The starting design is an 88-residue minibinder against a head-tail connector protein from Lacticaseibacillus. All structures and binding effects described here are computed estimates that have not been tested by experiment.

Target sequence: MATLDDLRTSLRKPRFDDDELDAAEDKLLQGYLNAAETYVKDSVGCDDDFAVADGNAALMDVAVLAIAGAYYQNPVAVQSGSAPVVVDIVSNNLIGKLRARWEVSQDGTTGDTGTA

Starting binder sequence: SNSEERERSLLLFLIVLLIYAVLKERGAEDVKVYVNDDDEIVVEVDGEEYVLKFKSDKKLIKVILMLINMFDEDVSVEEVIEELKKAQ

Predicted structure:
């Protein structure tokens, strides 16, 4: 999954080199990552094994970082579920592609189409 | 201004992750992708080095969408590099 260091790198947000400030910011940034991960996983509807599979993990990480980065830039977006247009374009494309991959993976694994 | 710089930095990093993933999925070896001090994307793959510069956020978004689509396309490592060069 996308890491705290990935998020800091993507935003060019270096540590302060002050233990209290960095700890407070780590908690804030980790909160944004957690919210973004929940949003993406819920939107795709996949299990954890799918989310960490090679090609899927890369797409998941990009989606999570886009959304977490948008949360950092506009914290109100976390509560409203709304994001800047740039993030919506990127994340919706990724979520849609991941949902399609997820649906294909489920069609092949059951071999059964007759149950509810 | 800091907001615009952070947004561009985010877009650049997403492109770095996407290029790396697209090339690795196609069997490329010795792949290294990063942003240098001049905000250029450097791609090192199979002993070759490519330096890419995208001057606007609109181009960065376009490149991101192109790379996302490439995951489902039957394109070679060479074709990925050529499309990136065209998108500059």

The binder lays two helices against a largely helical target surface. On its first helix, Leu10, Phe13, Leu14, Leu17 and Leu18 cover a patch that includes target Ser10, Val62, Leu65, Ala66 and Gly69. On its second, Ile61, Ile64, Leu65 and Ile68 follow the target from Val86 to Lys97, and Phe71 rests on target Leu59. Around the edges, binder Glu25, Asp39 and Asp72 form salt bridges with target Arg101, Arg12 and Lys97, respectively.

Each mutant is compared with the parent sequence, meaning the best design up to that point.

## Mutant 1: position 68

Phenylalanine in place of binder Ile68 is predicted to weaken binding. The isoleucine packs against target Leu94 and Lys97, and a rigid aromatic ring may be too bulky for that space. This is only an inference, since the mutant yields no reliable bound structure. Ile68 stays.

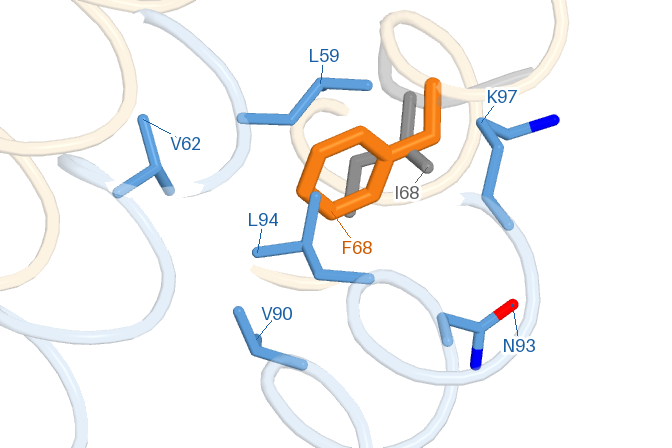
Phenylalanine in place of Ile68, overlaid on the parent's pose near target Leu94 and Lys97, with the old side chain gray, the new one orange and target residues blue. Throughout, dashed lines are the polar contacts of just the one model drawn; the discussion ignores those that don't recur across predictions.

## Mutant 2: positions 65 and 71

With phenylalanine in place of binder Leu65 and lysine in place of Phe71, the design ranks far worse. In the parent sequence, Leu65 lies against target Ile89 and Asn93, and Phe71 against target Leu59. Added bulk at the first site or a charge at the second could disrupt this packing, but the mutant cannot be placed with confidence and the effects cannot be separated. Neither is kept.

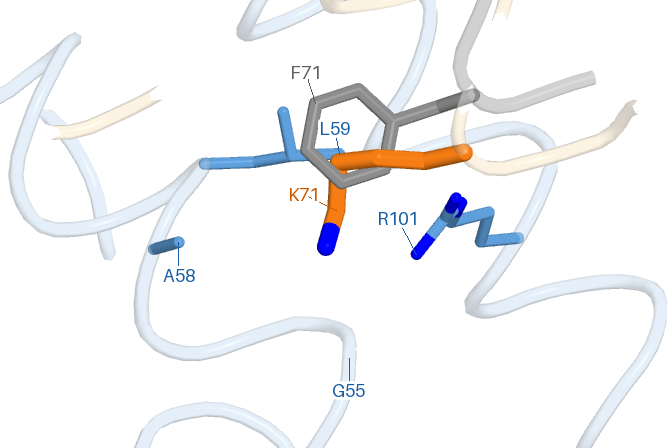
Lysine in place of Phe71, beside target Ala58, Leu59 and Arg101.

## Mutant 3: positions 64 and 72

Valine in place of binder Ile64, together with tyrosine in place of Asp72, is predicted to weaken binding greatly. Valine has less reach toward target Val90, which Ile64 touches, and tyrosine lacks the charge that pairs Asp72 with target Lys97. Either could matter, though no dependable pose emerges to show how. The parent sequence stands.

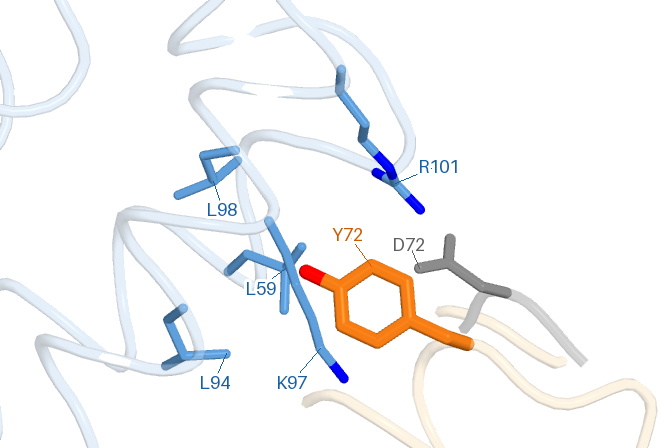
Tyrosine in place of Asp72, near target Lys97 and Arg101.

## Mutant 4: positions 32 and 57

Aspartate in place of binder Lys32 and valine in place of Asp57 give a design that ranks better. Neither original residue holds a steady contact with the target, nor does Val57, but Asp32 on the binder's first strand forms a salt bridge with target Arg12. Turning a like charge into an opposite one is a plausible source of the gain, although the replacements are not tested separately.

The pose also shifts. Binder Phe13 gains packing against target Leu11 and Gly69, while binder Ser9 gives up its hydrogen bonds to target Ser10 and Arg12. Both replacements enter the parent sequence.

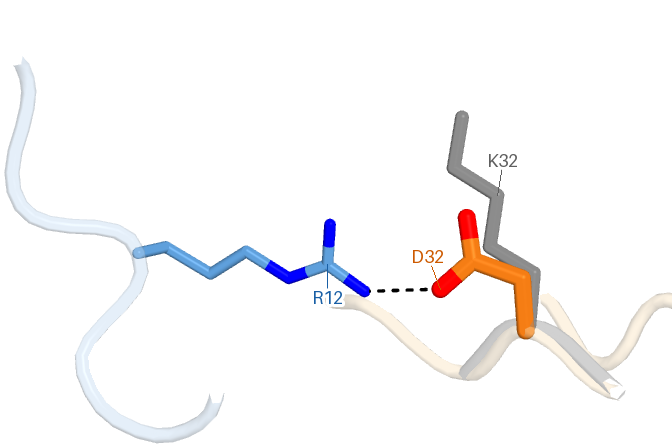
Aspartate in place of Lys32 beside target Arg12, with the old binder overlaid on the new pose.

## Mutant 5: positions 10 and 13

The mutant with valine in place of binder Leu10 and aspartate in place of Phe13 ranks far worse. In the parent sequence, Leu10 touches target Ala70, Pro84, Val86 and Val87, while Phe13 covers target Ser10, Leu11, Ala66 and Gly69. Shortening one side chain and exchanging the other's ring for a charge probably removes much of this packing. No trustworthy complex is obtained, and both are dropped.

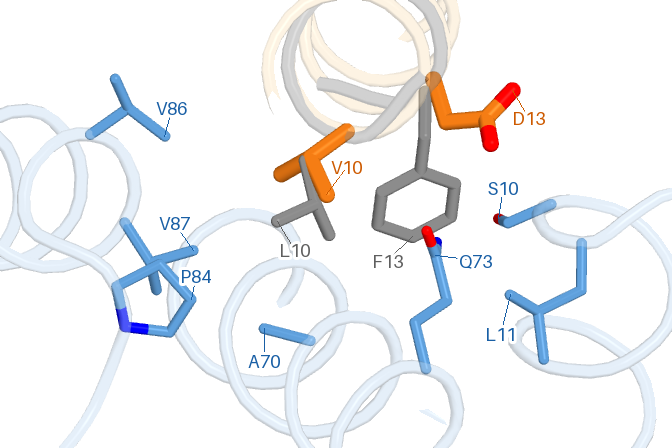
Valine in place of Leu10 and aspartate in place of Phe13, overlaid on the parent's pose near target Ser10, Leu11, Ala70 and Val86.

## Mutant 6: positions 10 and 36

Glutamine in place of binder Leu10, with lysine in place of Asn36, is predicted to strengthen binding. Gln10 keeps leucine's packing against target Ala70 and Val86 but not against Pro84 and Val87, and position 36 has no lasting target contact before or after. Binder Glu7 gains a contact with target Val85, while a few others are lost. These changes do not clearly explain the gain, but they show that position 10 can accept a polar side chain. Both replacements are carried forward.

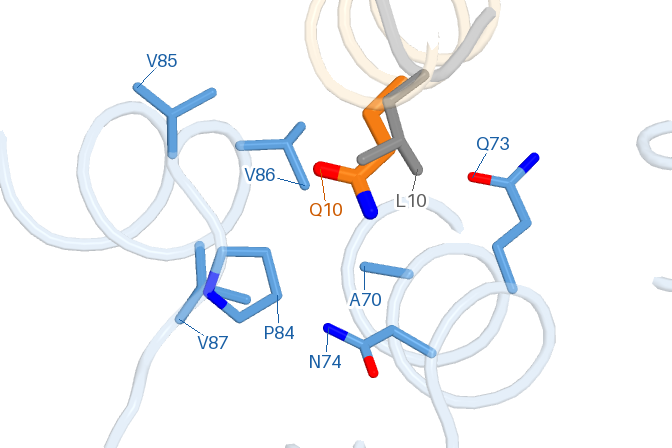
Glutamine in place of Leu10, among target Ala70, Gln73, Pro84 and Val86.

## Mutant 7: positions 7 and 71

Glutamine in place of binder Glu7 and leucine in place of Phe71 together rank worse. Position 7 still touches target Val85, and position 71 still touches target Leu59, so the contacts offer little explanation. The lost charge or the smaller hydrophobic side chain could be responsible. The parent sequence is unchanged.

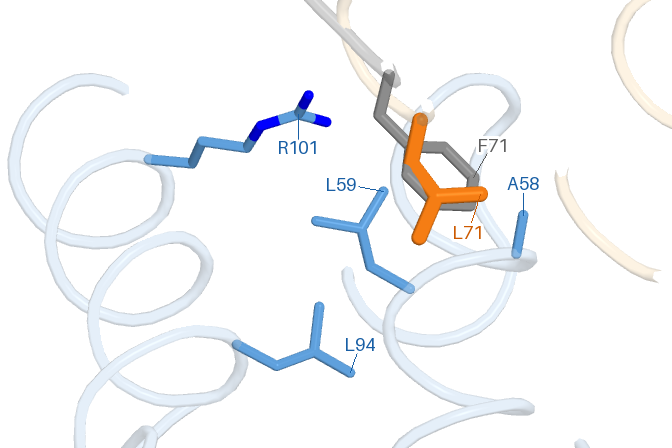
Leucine in place of Phe71, near target Ala58, Leu59 and Arg101.

## Mutant 8: positions 34 and 68

Predicted binding weakens sharply with phenylalanine in place of binder Tyr34 and threonine in place of Ile68. Tyr34 packs against target Arg12, whereas Phe34 only grazes it. Thr68 keeps isoleucine's contacts with target Asn93 and Leu94, but offers less nonpolar surface and brings a hydroxyl next to a leucine. The pose moves, and binder Leu65 loses target Asn93. Poorer packing along the second helix is one possible cause, though neither replacement is isolated. Both are discarded.

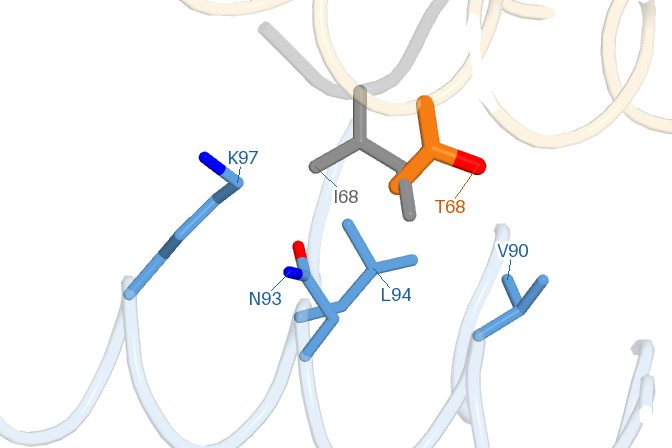
Threonine in place of Ile68, facing target Asn93 and Leu94.

## Mutant 9: position 34

Aspartate in place of binder Tyr34 leaves the ranking about the same. It keeps the packing against target Arg12 and adds a salt bridge. Since binder Asp32 already pairs with that arginine in the parent sequence, another acid may have little to add. Tyr34 is retained.

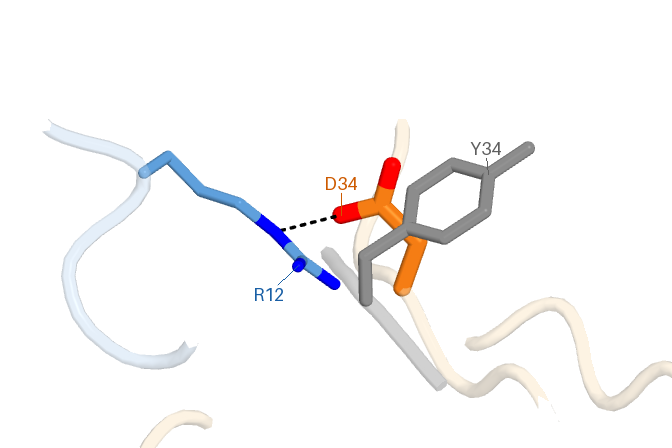
Aspartate in place of Tyr34, next to target Arg12.

## Mutant 10: positions 17 and 34

With arginine in place of both binder Leu17 and Tyr34, predicted binding is essentially unchanged. Leu17 packs against target Val62, Leu65 and Ala66. In a shifted pose, Arg17 keeps the Leu65 contact and reaches target Asp6 and Asp61 to form salt bridges, while Arg34 has no steady hold on the target. The new charge pairs may offset the lost packing. The parent sequence stays as it is.

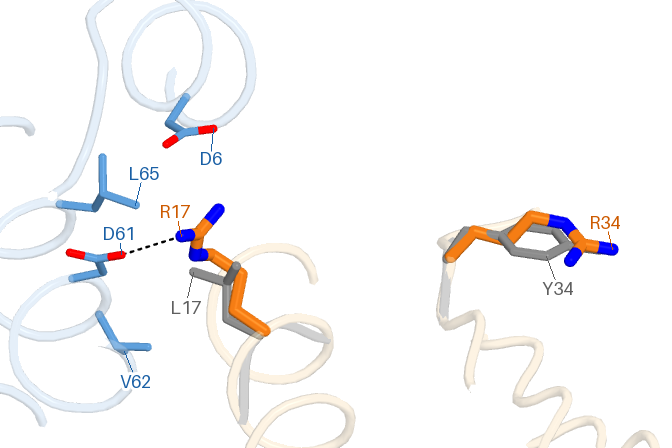
Arginine in place of Leu17 and Tyr34, with the old binder overlaid on the new pose and target Asp6, Asp61, Val62 and Leu65 shown.

## Mutant 11: position 68

Tyrosine in place of binder Ile68 ranks far worse. Isoleucine sits against target Asn93 and Leu94, and the tyrosine mutant has no credible bound pose. Together with the phenylalanine result, this suggests that the site has no room for an aromatic ring. Ile68 remains.

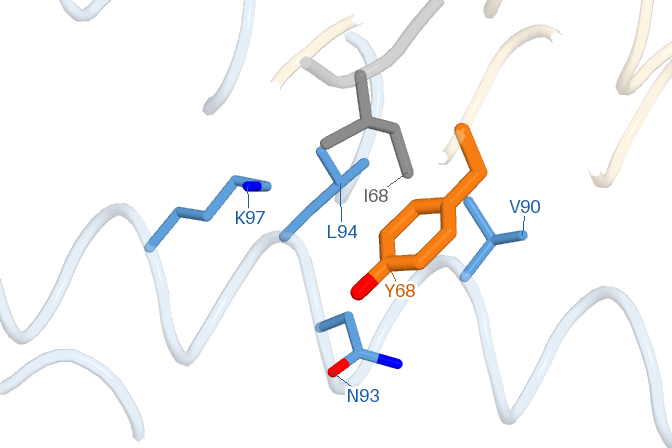
Tyrosine in place of Ile68, near target Asn93, Leu94 and Lys97.

## Mutant 12: positions 11 and 18

Lysine in place of binder Leu11, combined with alanine in place of Leu18, is predicted to weaken binding substantially. Binder Leu11 only brushes target Val85 and Ile89, and the lysine finds a salt bridge with target Asp88. Ala18, however, loses leucine's contact with target Val62, and binder Glu7 and Gln10 lose target Val85 and Val86, respectively. An exposed salt bridge may be poor compensation for hydrophobic packing, or the lysine may itself be disruptive. Neither is adopted.

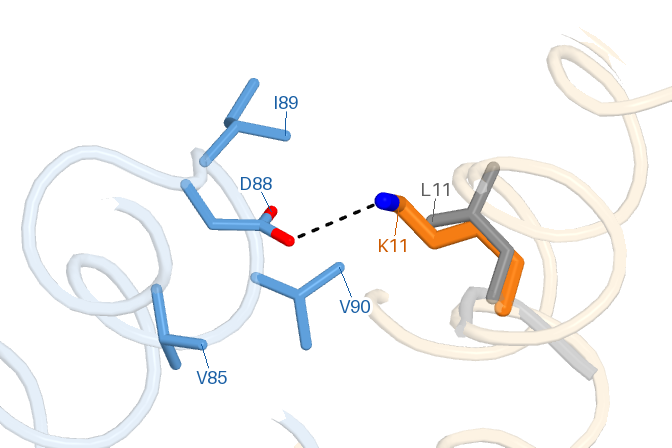
Lysine in place of binder Leu11, near target Val85, Asp88 and Ile89.

## Mutant 13: position 7

Aspartate in place of binder Glu7 makes no appreciable difference to predicted binding. The shorter acid keeps the charge and still packs against target Val85, so the extra length seems dispensable in this parent sequence. Glu7 stays.

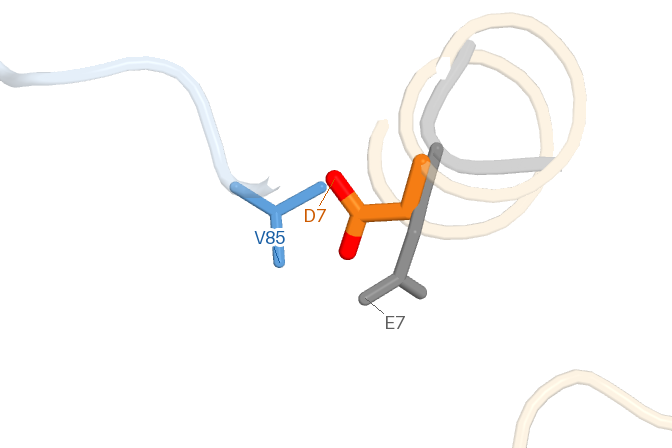
Aspartate in place of Glu7, beside target Val85.

## Mutant 14: position 62

The design with asparagine in place of binder Lys62 ranks about level with the parent sequence. Although the position lies on the second helix, neither side chain makes steady contact with the target, which fits the lack of effect. Lys62 is kept.

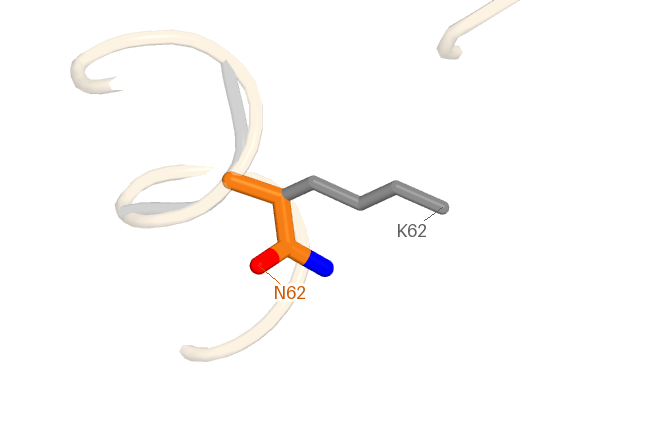
Asparagine in place of Lys62, with no target residue close enough to be drawn.

## Mutant 15: positions 25 and 72

Threonine in place of binder Glu25 and asparagine in place of Asp72 are together predicted to weaken binding. Glu25 packs against target Ala58, which Thr25 scarcely reaches. Asp72 forms salt bridges with target Lys97 and Arg101, whereas Asn72 is left with a hydrogen bond to Arg101. Removing negative charge near these basic residues is a likely cost, though the share of each replacement is unknown. Both acids remain.

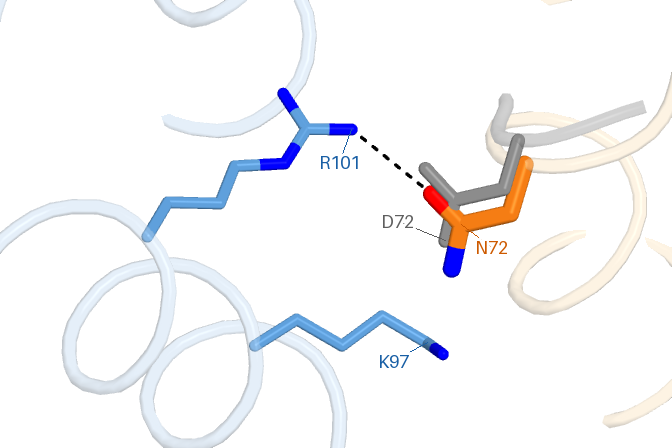
Asparagine in place of Asp72, facing target Lys97 and Arg101.

## Mutant 16: position 13

Tryptophan in place of binder Phe13 ranks worse. It preserves the packing against target Ser10, Leu11, Ala66 and Gly69, and even adds a hydrogen bond to the Ser10 backbone. However, binder Tyr34 loses its contact with target Arg12. The larger ring may disturb the surrounding fit by more than the hydrogen bond repays. Phe13 is retained.

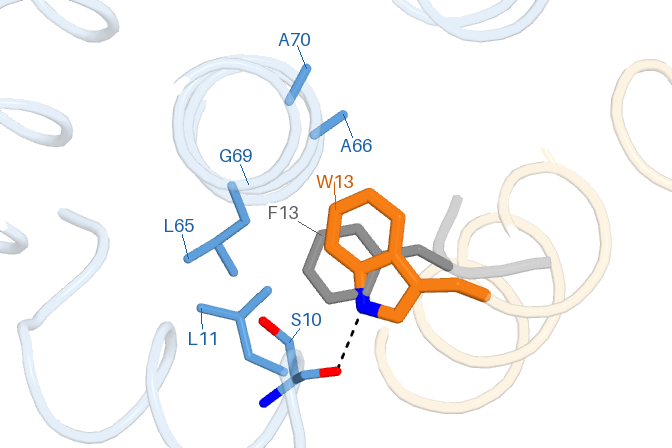
Tryptophan in place of Phe13, against target Ser10, Leu11, Ala66 and Gly69.

## Mutant 17: position 11

Alanine in place of binder Leu11 is predicted to strengthen binding. Leucine makes only glancing contact with target Val85 and Ile89, and alanine with Val86. The larger change is at binder Glu7, which now packs against target Pro84 and hydrogen bonds to the backbone of Val85 and Val86. The smaller side chain probably lets this target segment settle against the first helix, outweighing the contacts lost between binder Phe13 and target Ala66 and between binder Glu25 and target Ala58. Ala11 joins the parent sequence.

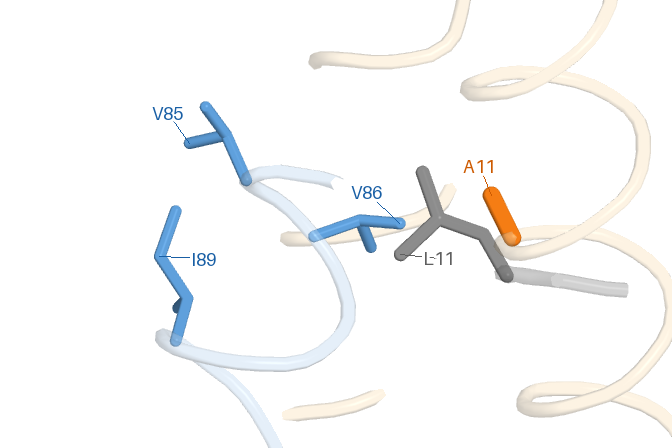
Alanine in place of binder Leu11, near target Val85, Val86 and Ile89.

## Mutant 18: position 17

With glutamate in place of binder Leu17, the design ranks far worse. Of leucine's contacts with target Val62, Leu65 and Ala66, only Leu65 remains, and binder Asp32 loses its salt bridge to target Arg12. Arginine gave up the same local packing but paired with target Asp6 and Asp61. Glutamate offers no such compensation and may be repelled by them. Leu17 stays.

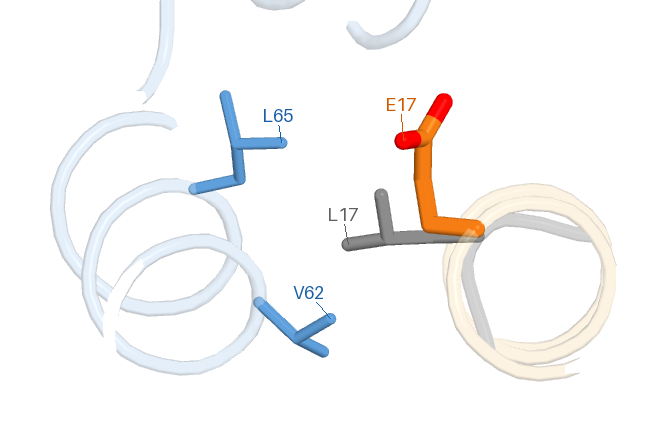
Glutamate in place of Leu17 near target Val62 and Leu65, with the old binder overlaid on the new pose.

## The resulting design

The best design overall is mutant 17, which carries Gln10, Ala11, Asp32, Lys36 and Val57. It ranks far better than the starting design, and its interface is predicted with confidence.

Final binder sequence: SNSEERERSQALFLIVLLIYAVLKERGAEDVDVYVKDDDEIVVEVDGEEYVLKFKSVKKLIKVILMLINMFDEDVSVEEVIEELKKAQ

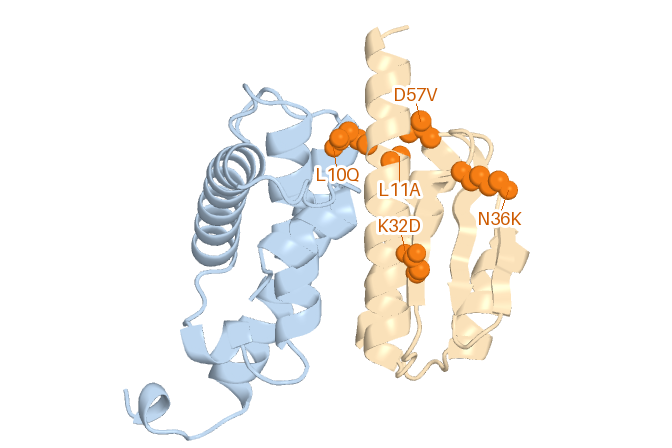
The whole final complex, with the target pale blue, the binder pale orange and the side chains that differ from the start as orange spheres.

## What this target wants from a binder

The predictions favor a hydrophobic core spread across both binder helices. On the first, Phe13 covers target Ser10, Leu11 and Gly69, while Leu14, Leu17 and Leu18 cover the patch formed by target Val62, Leu65, Ala66, Val86 and Val90. On the second, aliphatic side chains at 61, 64, 65 and 68 follow the target from Val86 to Lys97, and Phe71 rests on target Ala58 and Leu59. Much of the support for these residues comes from modeled contacts or paired replacements, with direct evidence at 13, 17 and 68.

Near target Pro84 to Val87, the models favor a small residue at binder position 11, which appears to let Glu7 reach the target backbone. Gln10 also suits this edge, packing on that segment and hydrogen bonding to target Gln73. Acids are favored at binder position 32, opposite target Arg12, and at 72, opposite target Lys97 and Arg101, although both preferences rest on double mutants. Binder positions 34 and 62 appear more tolerant.

The predictions argue against aromatic rings at binder position 68, tryptophan at 13 and glutamate at 17. They also caution against giving up core packing for a new polar contact, since an added salt bridge or hydrogen bond does not by itself ensure a better ranking.